Client: The target is a Gnk2-homologous domain-containing protein from flowering plants: MMVVKTPLTLVLILALSSELAKGIPNTNLTQVLCNGAQYFKDDPFAISLAYVLAELVSTTPSRQGYDYHNISPYPNAFAYGHAACNNNTTTTSLTKQDCKTCLDSAKDNLLTSCDAQIGGRVLLVDCTMRYEQYPFDD

The starting binder is this nanobody, numbered sequentially along its chain: QVQLVESGGGLVQAGDSLRLSCAASGRTSDLIFMGWFRQAPGKERERVASIIVKDGEKDYADSVKGRFTISRDNAKRTLYLQMNTLKPEDTAVYYCAAISRSANEYWGQGTQVTVSS

Computed backbone of the complex, before any changes:
Amino acid sequence: MMVVKTPLTLVLILALSSELAKGIPNTNLTQVLCNGAQYFKDDPFAISLAYVLAELVSTTPSRQGYDYHNISPYPNAFAYGHAACNNNTTTTSLTKQDCKTCLDSAKDNLLTSCDAQIGGRVLLVDCTMRYEQYPFDD
Amino acid sequence: QVQLVESGGGLVQAGDSLRLSCAASGRTSDLIFMGWFRQAPGKERERVASIIVKDGEKDYADSVKGRFTISRDNAKRTLYLQMNTLKPEDTAVYYCAAISRSANEYWGQGTQVTVSS
């Protein structure tokens, strides 16, 4: 179950800022959706999640099309992830380092906005990142 | 930031032992995972051994079980890999790695281990 979290005030502030930002990669946050359920600080899911998000940042830039799905290796609490960077060759050509930079920003936004929550998704202008406790299609 | 520095690599003969050390510095209180990885020429990097910082749970690749031991000291700033009964196939660059609660990934520069027959 995913609780739609629409931080309208936060989105408005970020959207106004993004109209003034023109850099590459464009890491302006455009959407946040978080599952409303939380896990405890010491929950084994926290370890699985950190592993999944770290691997999404480090590995996605080396995958075909800048698109990567993963699962944590720890069986006590699986985390499932997906990350993608903008791969549109006609408008913006992200380098591998640009993709990594965008996903690092996406990871930080995800952990800040969906703090201790069992699932979340962020959309930045140039990349996306999502995690859940269950396998998902998007 | 966290900095990781490996030491203890070298050239040894098959059957010998080596002990690798990884000194961690900086903001190490947030680390949740530490491990040793290795990469031989022309091969993908592989996990050798890992430890969950909170509970000390250890895991080993099948190829090293019974020969290698991962450990941390009581100060929790140095990670070790004791490598016994070394084989030529253990030849690789060995890397120390850590992951923080914020999902930041840190790597050392690596230390070369060469095992001659």

How does it sit?

Consultant: All structures and binding effects here are computed, not measured. The binder's I32 and I52 rest on the target's helical I47, while F33 and I52 meet its loop residue Y74. Binder K54 forms a salt bridge with target D42. In CDR3, I99 covers target A50, Y51 and A54, and A103 nestles among A50, L53, A54 and K107. Binder A103 and N104 hydrogen-bond to K107, and E105 to target S58.

Client: With that as the baseline, does swapping in I32V and I99V hurt the binder's predicted binding?

Consultant: Yes, badly, and no reliable pose emerges. Each swap removes a carbon from a hydrophobic contact, with target I47 and the A50 patch respectively. Either loss could be responsible.

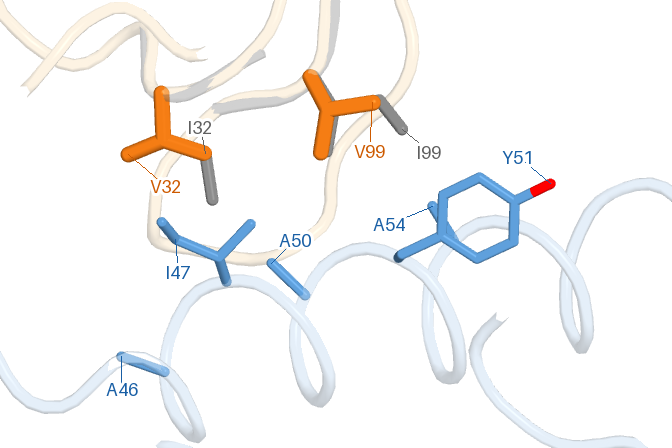
I32V and I99V overlaid on the earlier pose near target I47, A50, Y51 and A54, with old side chains gray, new ones orange and target residues blue. These views use one predicted model apiece and draw its polar contacts as dashes; the description keeps to bonds found in a majority of the models.

Client: Should I99V with E105S bind worse than the baseline?

Consultant: No, it is predicted to bind better and becomes the baseline. Valine keeps target A50 and A54 but loses Y51, and serine gives up the S58 hydrogen bond. Framework E44 gains a salt bridge to target R63, which may compensate. Valine's tolerance here casts suspicion on I32V in the previous round.

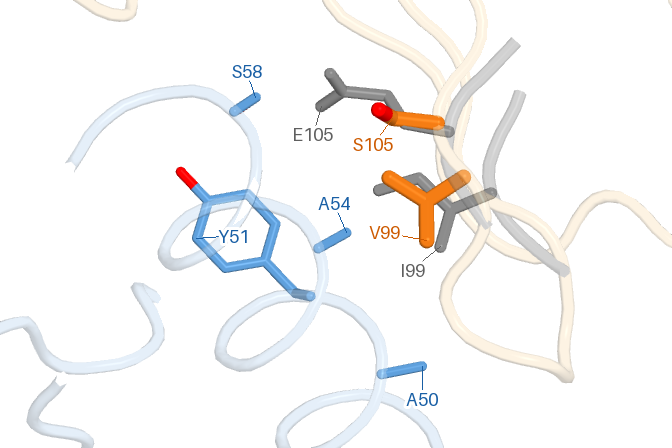
I99V and E105S beside target A50, Y51, A54 and S58.

Client: Is predicted binding gained or reduced with S102R and S105T?

Consultant: Greatly reduced, with no trustworthy placement. Both CDR3 serines only graze the target, 102 at K107 and L111, and 105 at A54 and S58. This round cannot separate the two enlargements.

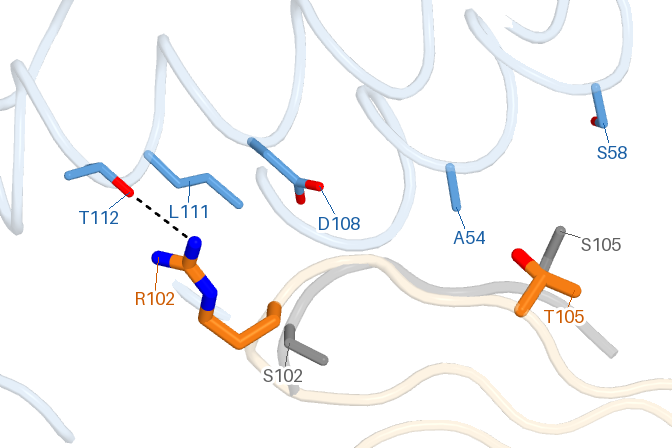
S102R and S105T near target A54, S58, D108, L111 and T112.

Client: Does S102R alone leave predicted affinity intact?

Consultant: It actually increases, so we keep it. Arginine's long stem lies against target L111, and it hydrogen-bonds to T112, apparently beyond serine's reach. That implicates S105T in the previous round, though the contacts don't explain why.

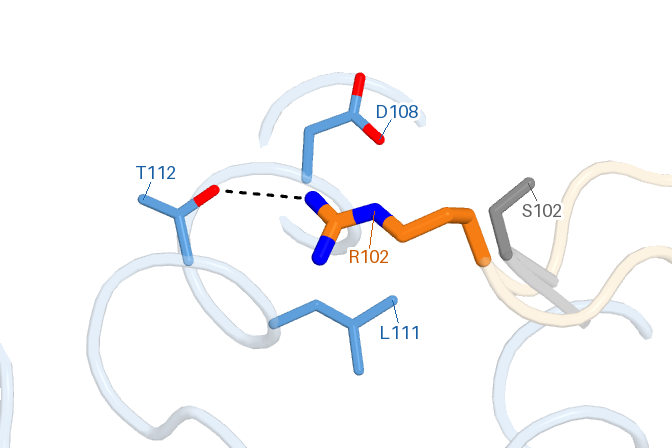
S102R beside target D108, L111 and T112.

Client: Can you tell me whether F33L with V99I improves or worsens predicted binding?

Consultant: It improves it, and both carry forward. In CDR1, leucine retains target Y51 and Y74 and adds I47, while the restored isoleucine regains Y51. Binder I52 lets go of Y74. Fuller coverage of the hydrophobic helix face plausibly explains the gain, but neither swap is isolated.

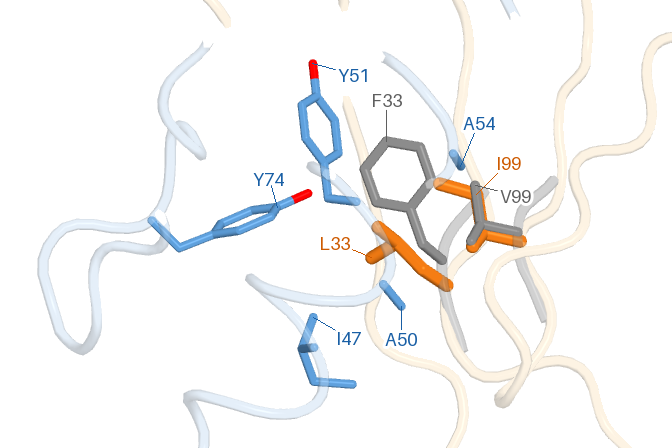
F33L and V99I against target I47, A50, Y51, A54 and Y74.

Client: Characterise the predicted effect of K54N with A103G.

Consultant: Strongly unfavourable. Neutral asparagine loses CDR2's salt bridge to target D42. Glycine lacks the methyl that sits against target A50, L53 and K107, and only skims them. Binder I32 picks up A50, but either loss could outweigh that.

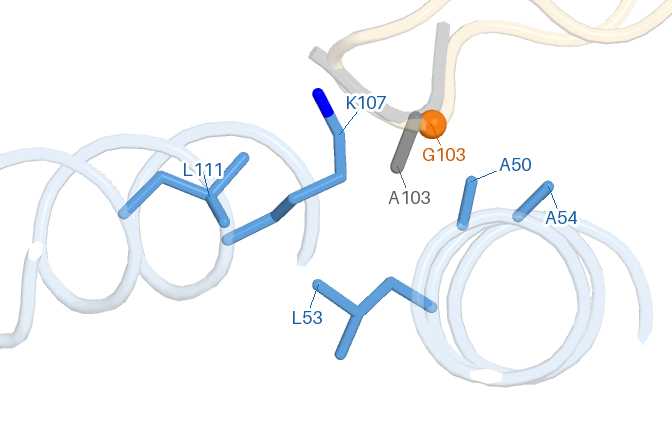
A103G near target A50, L53, A54, K107 and L111.

Client: Does I52L with S105D hurt predicted binding?

Consultant: Yes, it does. Leucine still meets target I47, aspartate presses closer to A54, and binder A103 regains a backbone hydrogen bond to K107. The contacts leave this decline unexplained, although a charge beside a nonpolar alanine could be costly.

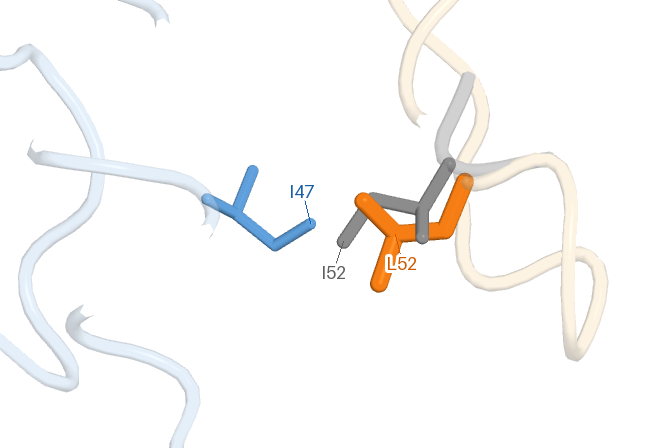
I52L beside target I47.

Client: Would you expect I52W with V53P to bind worse than the baseline?

Consultant: Yes, the prediction is worse. Tryptophan keeps target I47 and adds Y74, while position 53 has no lasting contact before or after. New contacts appear elsewhere, including binder R101 with the target's K41 backbone, but framework R47 leaves target Y51. Bulk or a stiffened CDR2 might disturb the fit.

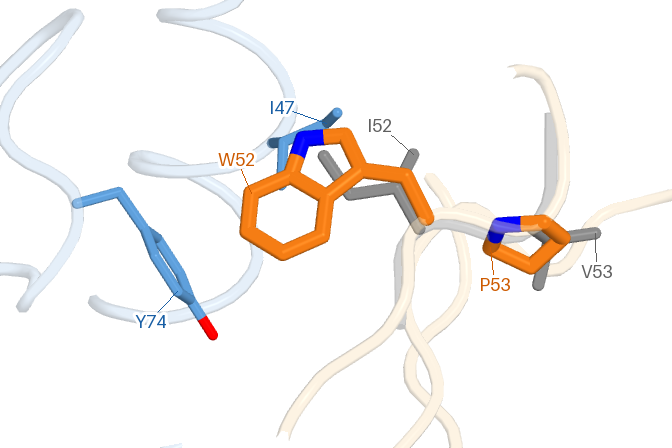
I52W and V53P near target I47 and Y74.

Client: Is modelled binding gained or reduced with A103L?

Consultant: Sharply reduced, and the binder finds no dependable pose. Alanine fits among target A50, L53 and K107, where there is probably too little room for leucine.

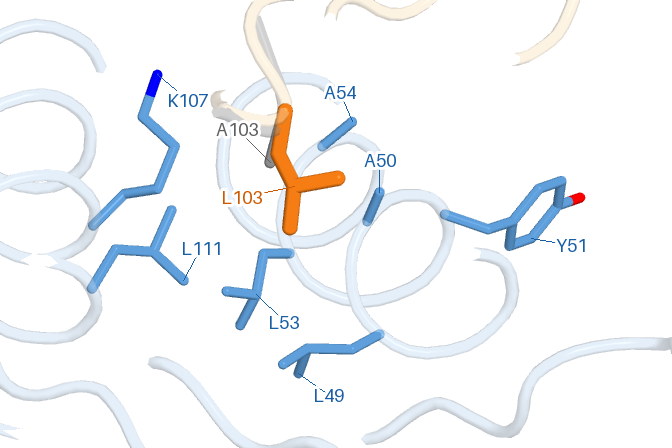
A103L overlaid on the earlier pose among target A50, L53, A54 and K107.

Client: Does S50R with R102L preserve predicted affinity?

Consultant: No, it drops steeply. Baseline R102 hydrogen-bonds to target K107, D108 and T112, whereas leucine merely brushes K107 and L111. In CDR2, R50 keeps serine's hydrogen bond to target Y74 and leans on the ring. However, binder R47 loses Y51 and P73, and I52 loses target I47, so both swaps may contribute.

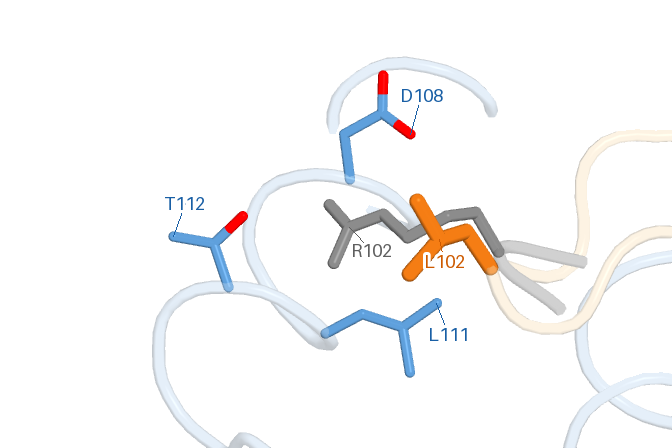
R102L near target D108, L111 and T112.

Client: Does I52W by itself improve or worsen predicted binding?

Consultant: It worsens it, even without the proline. Tryptophan retains target I47 and adds P44, yet a broad ring seems to suit this spot less than isoleucine's compact branch.

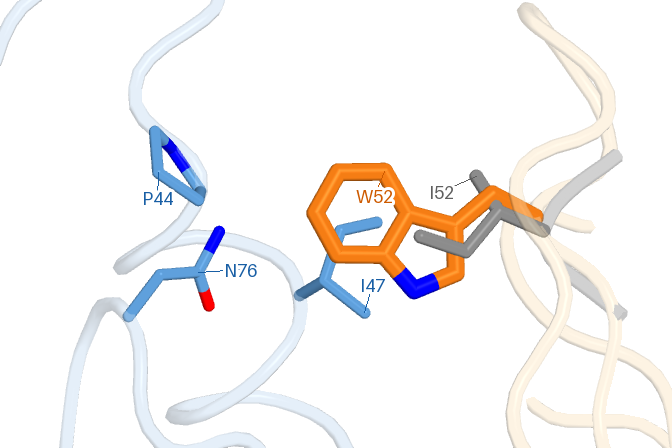
I52W near target P44, I47 and N76.

Client: How would you characterise R102S in the predictions?

Consultant: Unfavourable: binding suffers. The backbone hydrogen bond to target K107 survives, but those to T112 and the D108 backbone vanish. This supports the value of a long hydrogen-bond donor here.

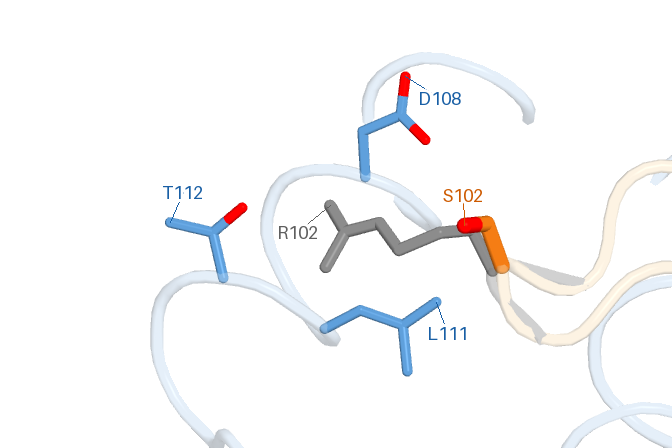
R102S beside target D108, L111 and T112.

Client: Does I52Y hurt modelled binding?

Consultant: Yes. Tyrosine holds target I47 and reaches Y74, but as with tryptophan, extra contact brings no benefit. Shape probably matters more than size.

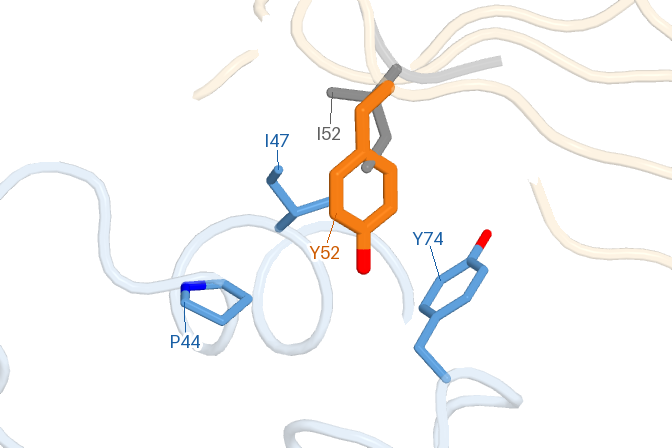
I52Y near target P44, I47 and Y74.

Client: Should I99M with R102H bind worse than the baseline?

Consultant: Yes, far worse by prediction, and the binder sits differently. Methionine leaves target A50, Y51 and A54 for glancing contacts around L123 to T128. Histidine trades arginine's hydrogen bonds for one to target D67. Changing two anchors together may dislodge CDR3.

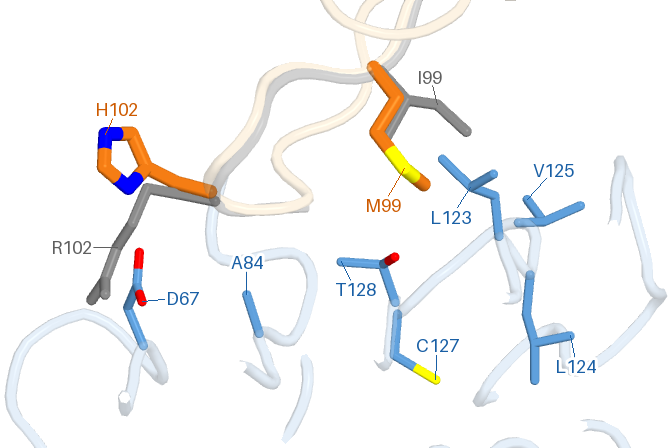
I99M and R102H, with the old binder overlaid on the new pose, near target D67, L123, V125 and T128.

Client: Is predicted binding gained or reduced with A103Q and S105M?

Consultant: Heavily reduced, with no settled pose. Glutamine likely crowds alanine's niche by target A50, L53 and K107, while methionine adds bulk where serine just brushes A54. The blame cannot be divided.

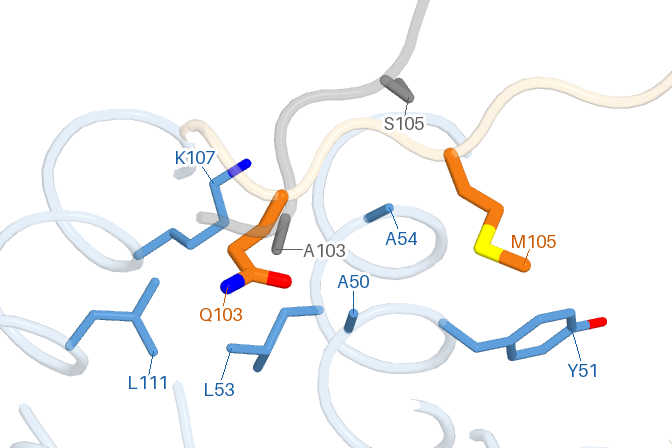
A103Q and S105M near target A50, L53, A54 and K107.

Client: Does predicted affinity stay intact with I99V and S105Y?

Consultant: No, it falls a long way. Valine again loses target Y51, tyrosine settles against A54, and binder D59 parts from target Y74. Since earlier baselines tolerate valine, tyrosine is the likelier cause, though untested alone.

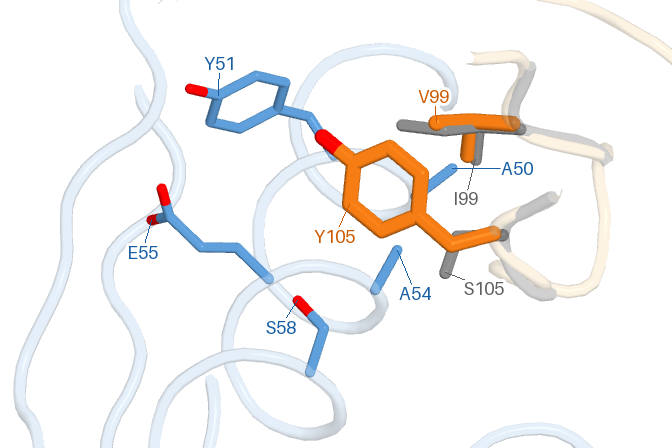
I99V and S105Y beside target A50, Y51, A54 and S58.

Client: Does I52W with R102T improve or worsen predicted binding?

Consultant: It worsens it greatly, leaving no credible pose. Tryptophan beside target I47 is already a liability, and threonine is probably too short to reproduce arginine's bonds to D108 and T112.

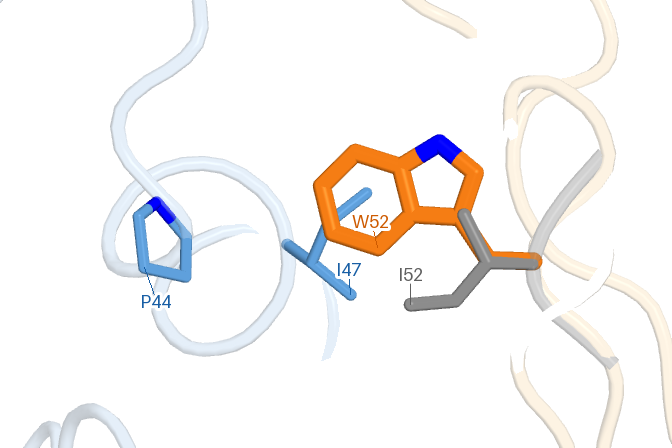
I52W overlaid on the earlier pose near target P44 and I47.

Client: Characterise the predicted effect of I52G.

Consultant: Very unfavourable, and the placement becomes uncertain. Glycine removes the side chain that meets target I47 and may also loosen CDR2.

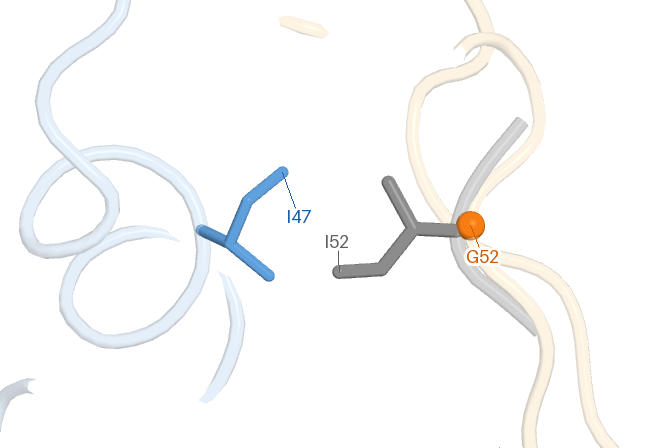
I52G overlaid on the earlier pose beside target I47.

Client: Which design is best overall?

Consultant: The round five baseline, carrying F33L, S102R and E105S, with I99 restored. It has a confidently modelled interface and is predicted to bind far better than the start: QVQLVESGGGLVQAGDSLRLSCAASGRTSDLILMGWFRQAPGKERERVASIIVKDGEKDYADSVKGRFTISRDNAKRTLYLQMNTLKPEDTAVYYCAAISRRANSYWGQGTQVTVSS

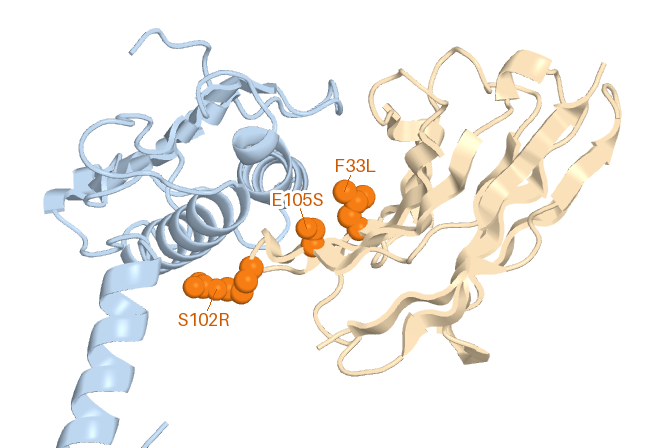
The final complex, with target pale blue, binder pale orange and side chains differing from the start as orange spheres.

Client: What does this target want from a binder?

Consultant: The predictions favor aliphatic side chains, the binder's I32, L33, I52 and I99, over the target's I47, A50, Y51 and A54. They favor a small alanine at 103 and a long arginine at 102, reaching target D108 and T112. Serine suits 105, where threonine is harmful and larger replacements for it appear only in losing pairs.

Around that core, the best model has salt bridges from binder K54 and E44 to target D42 and R63, and N104 bonded to target K107. Binder R47, S50 and D59 engage the target's Y51, P73 and Y74. None of these is tested alone.

The predictions argue against aromatics or glycine at 52, bulk at 103, and shortening 102. An added contact is no guarantee of a better fit.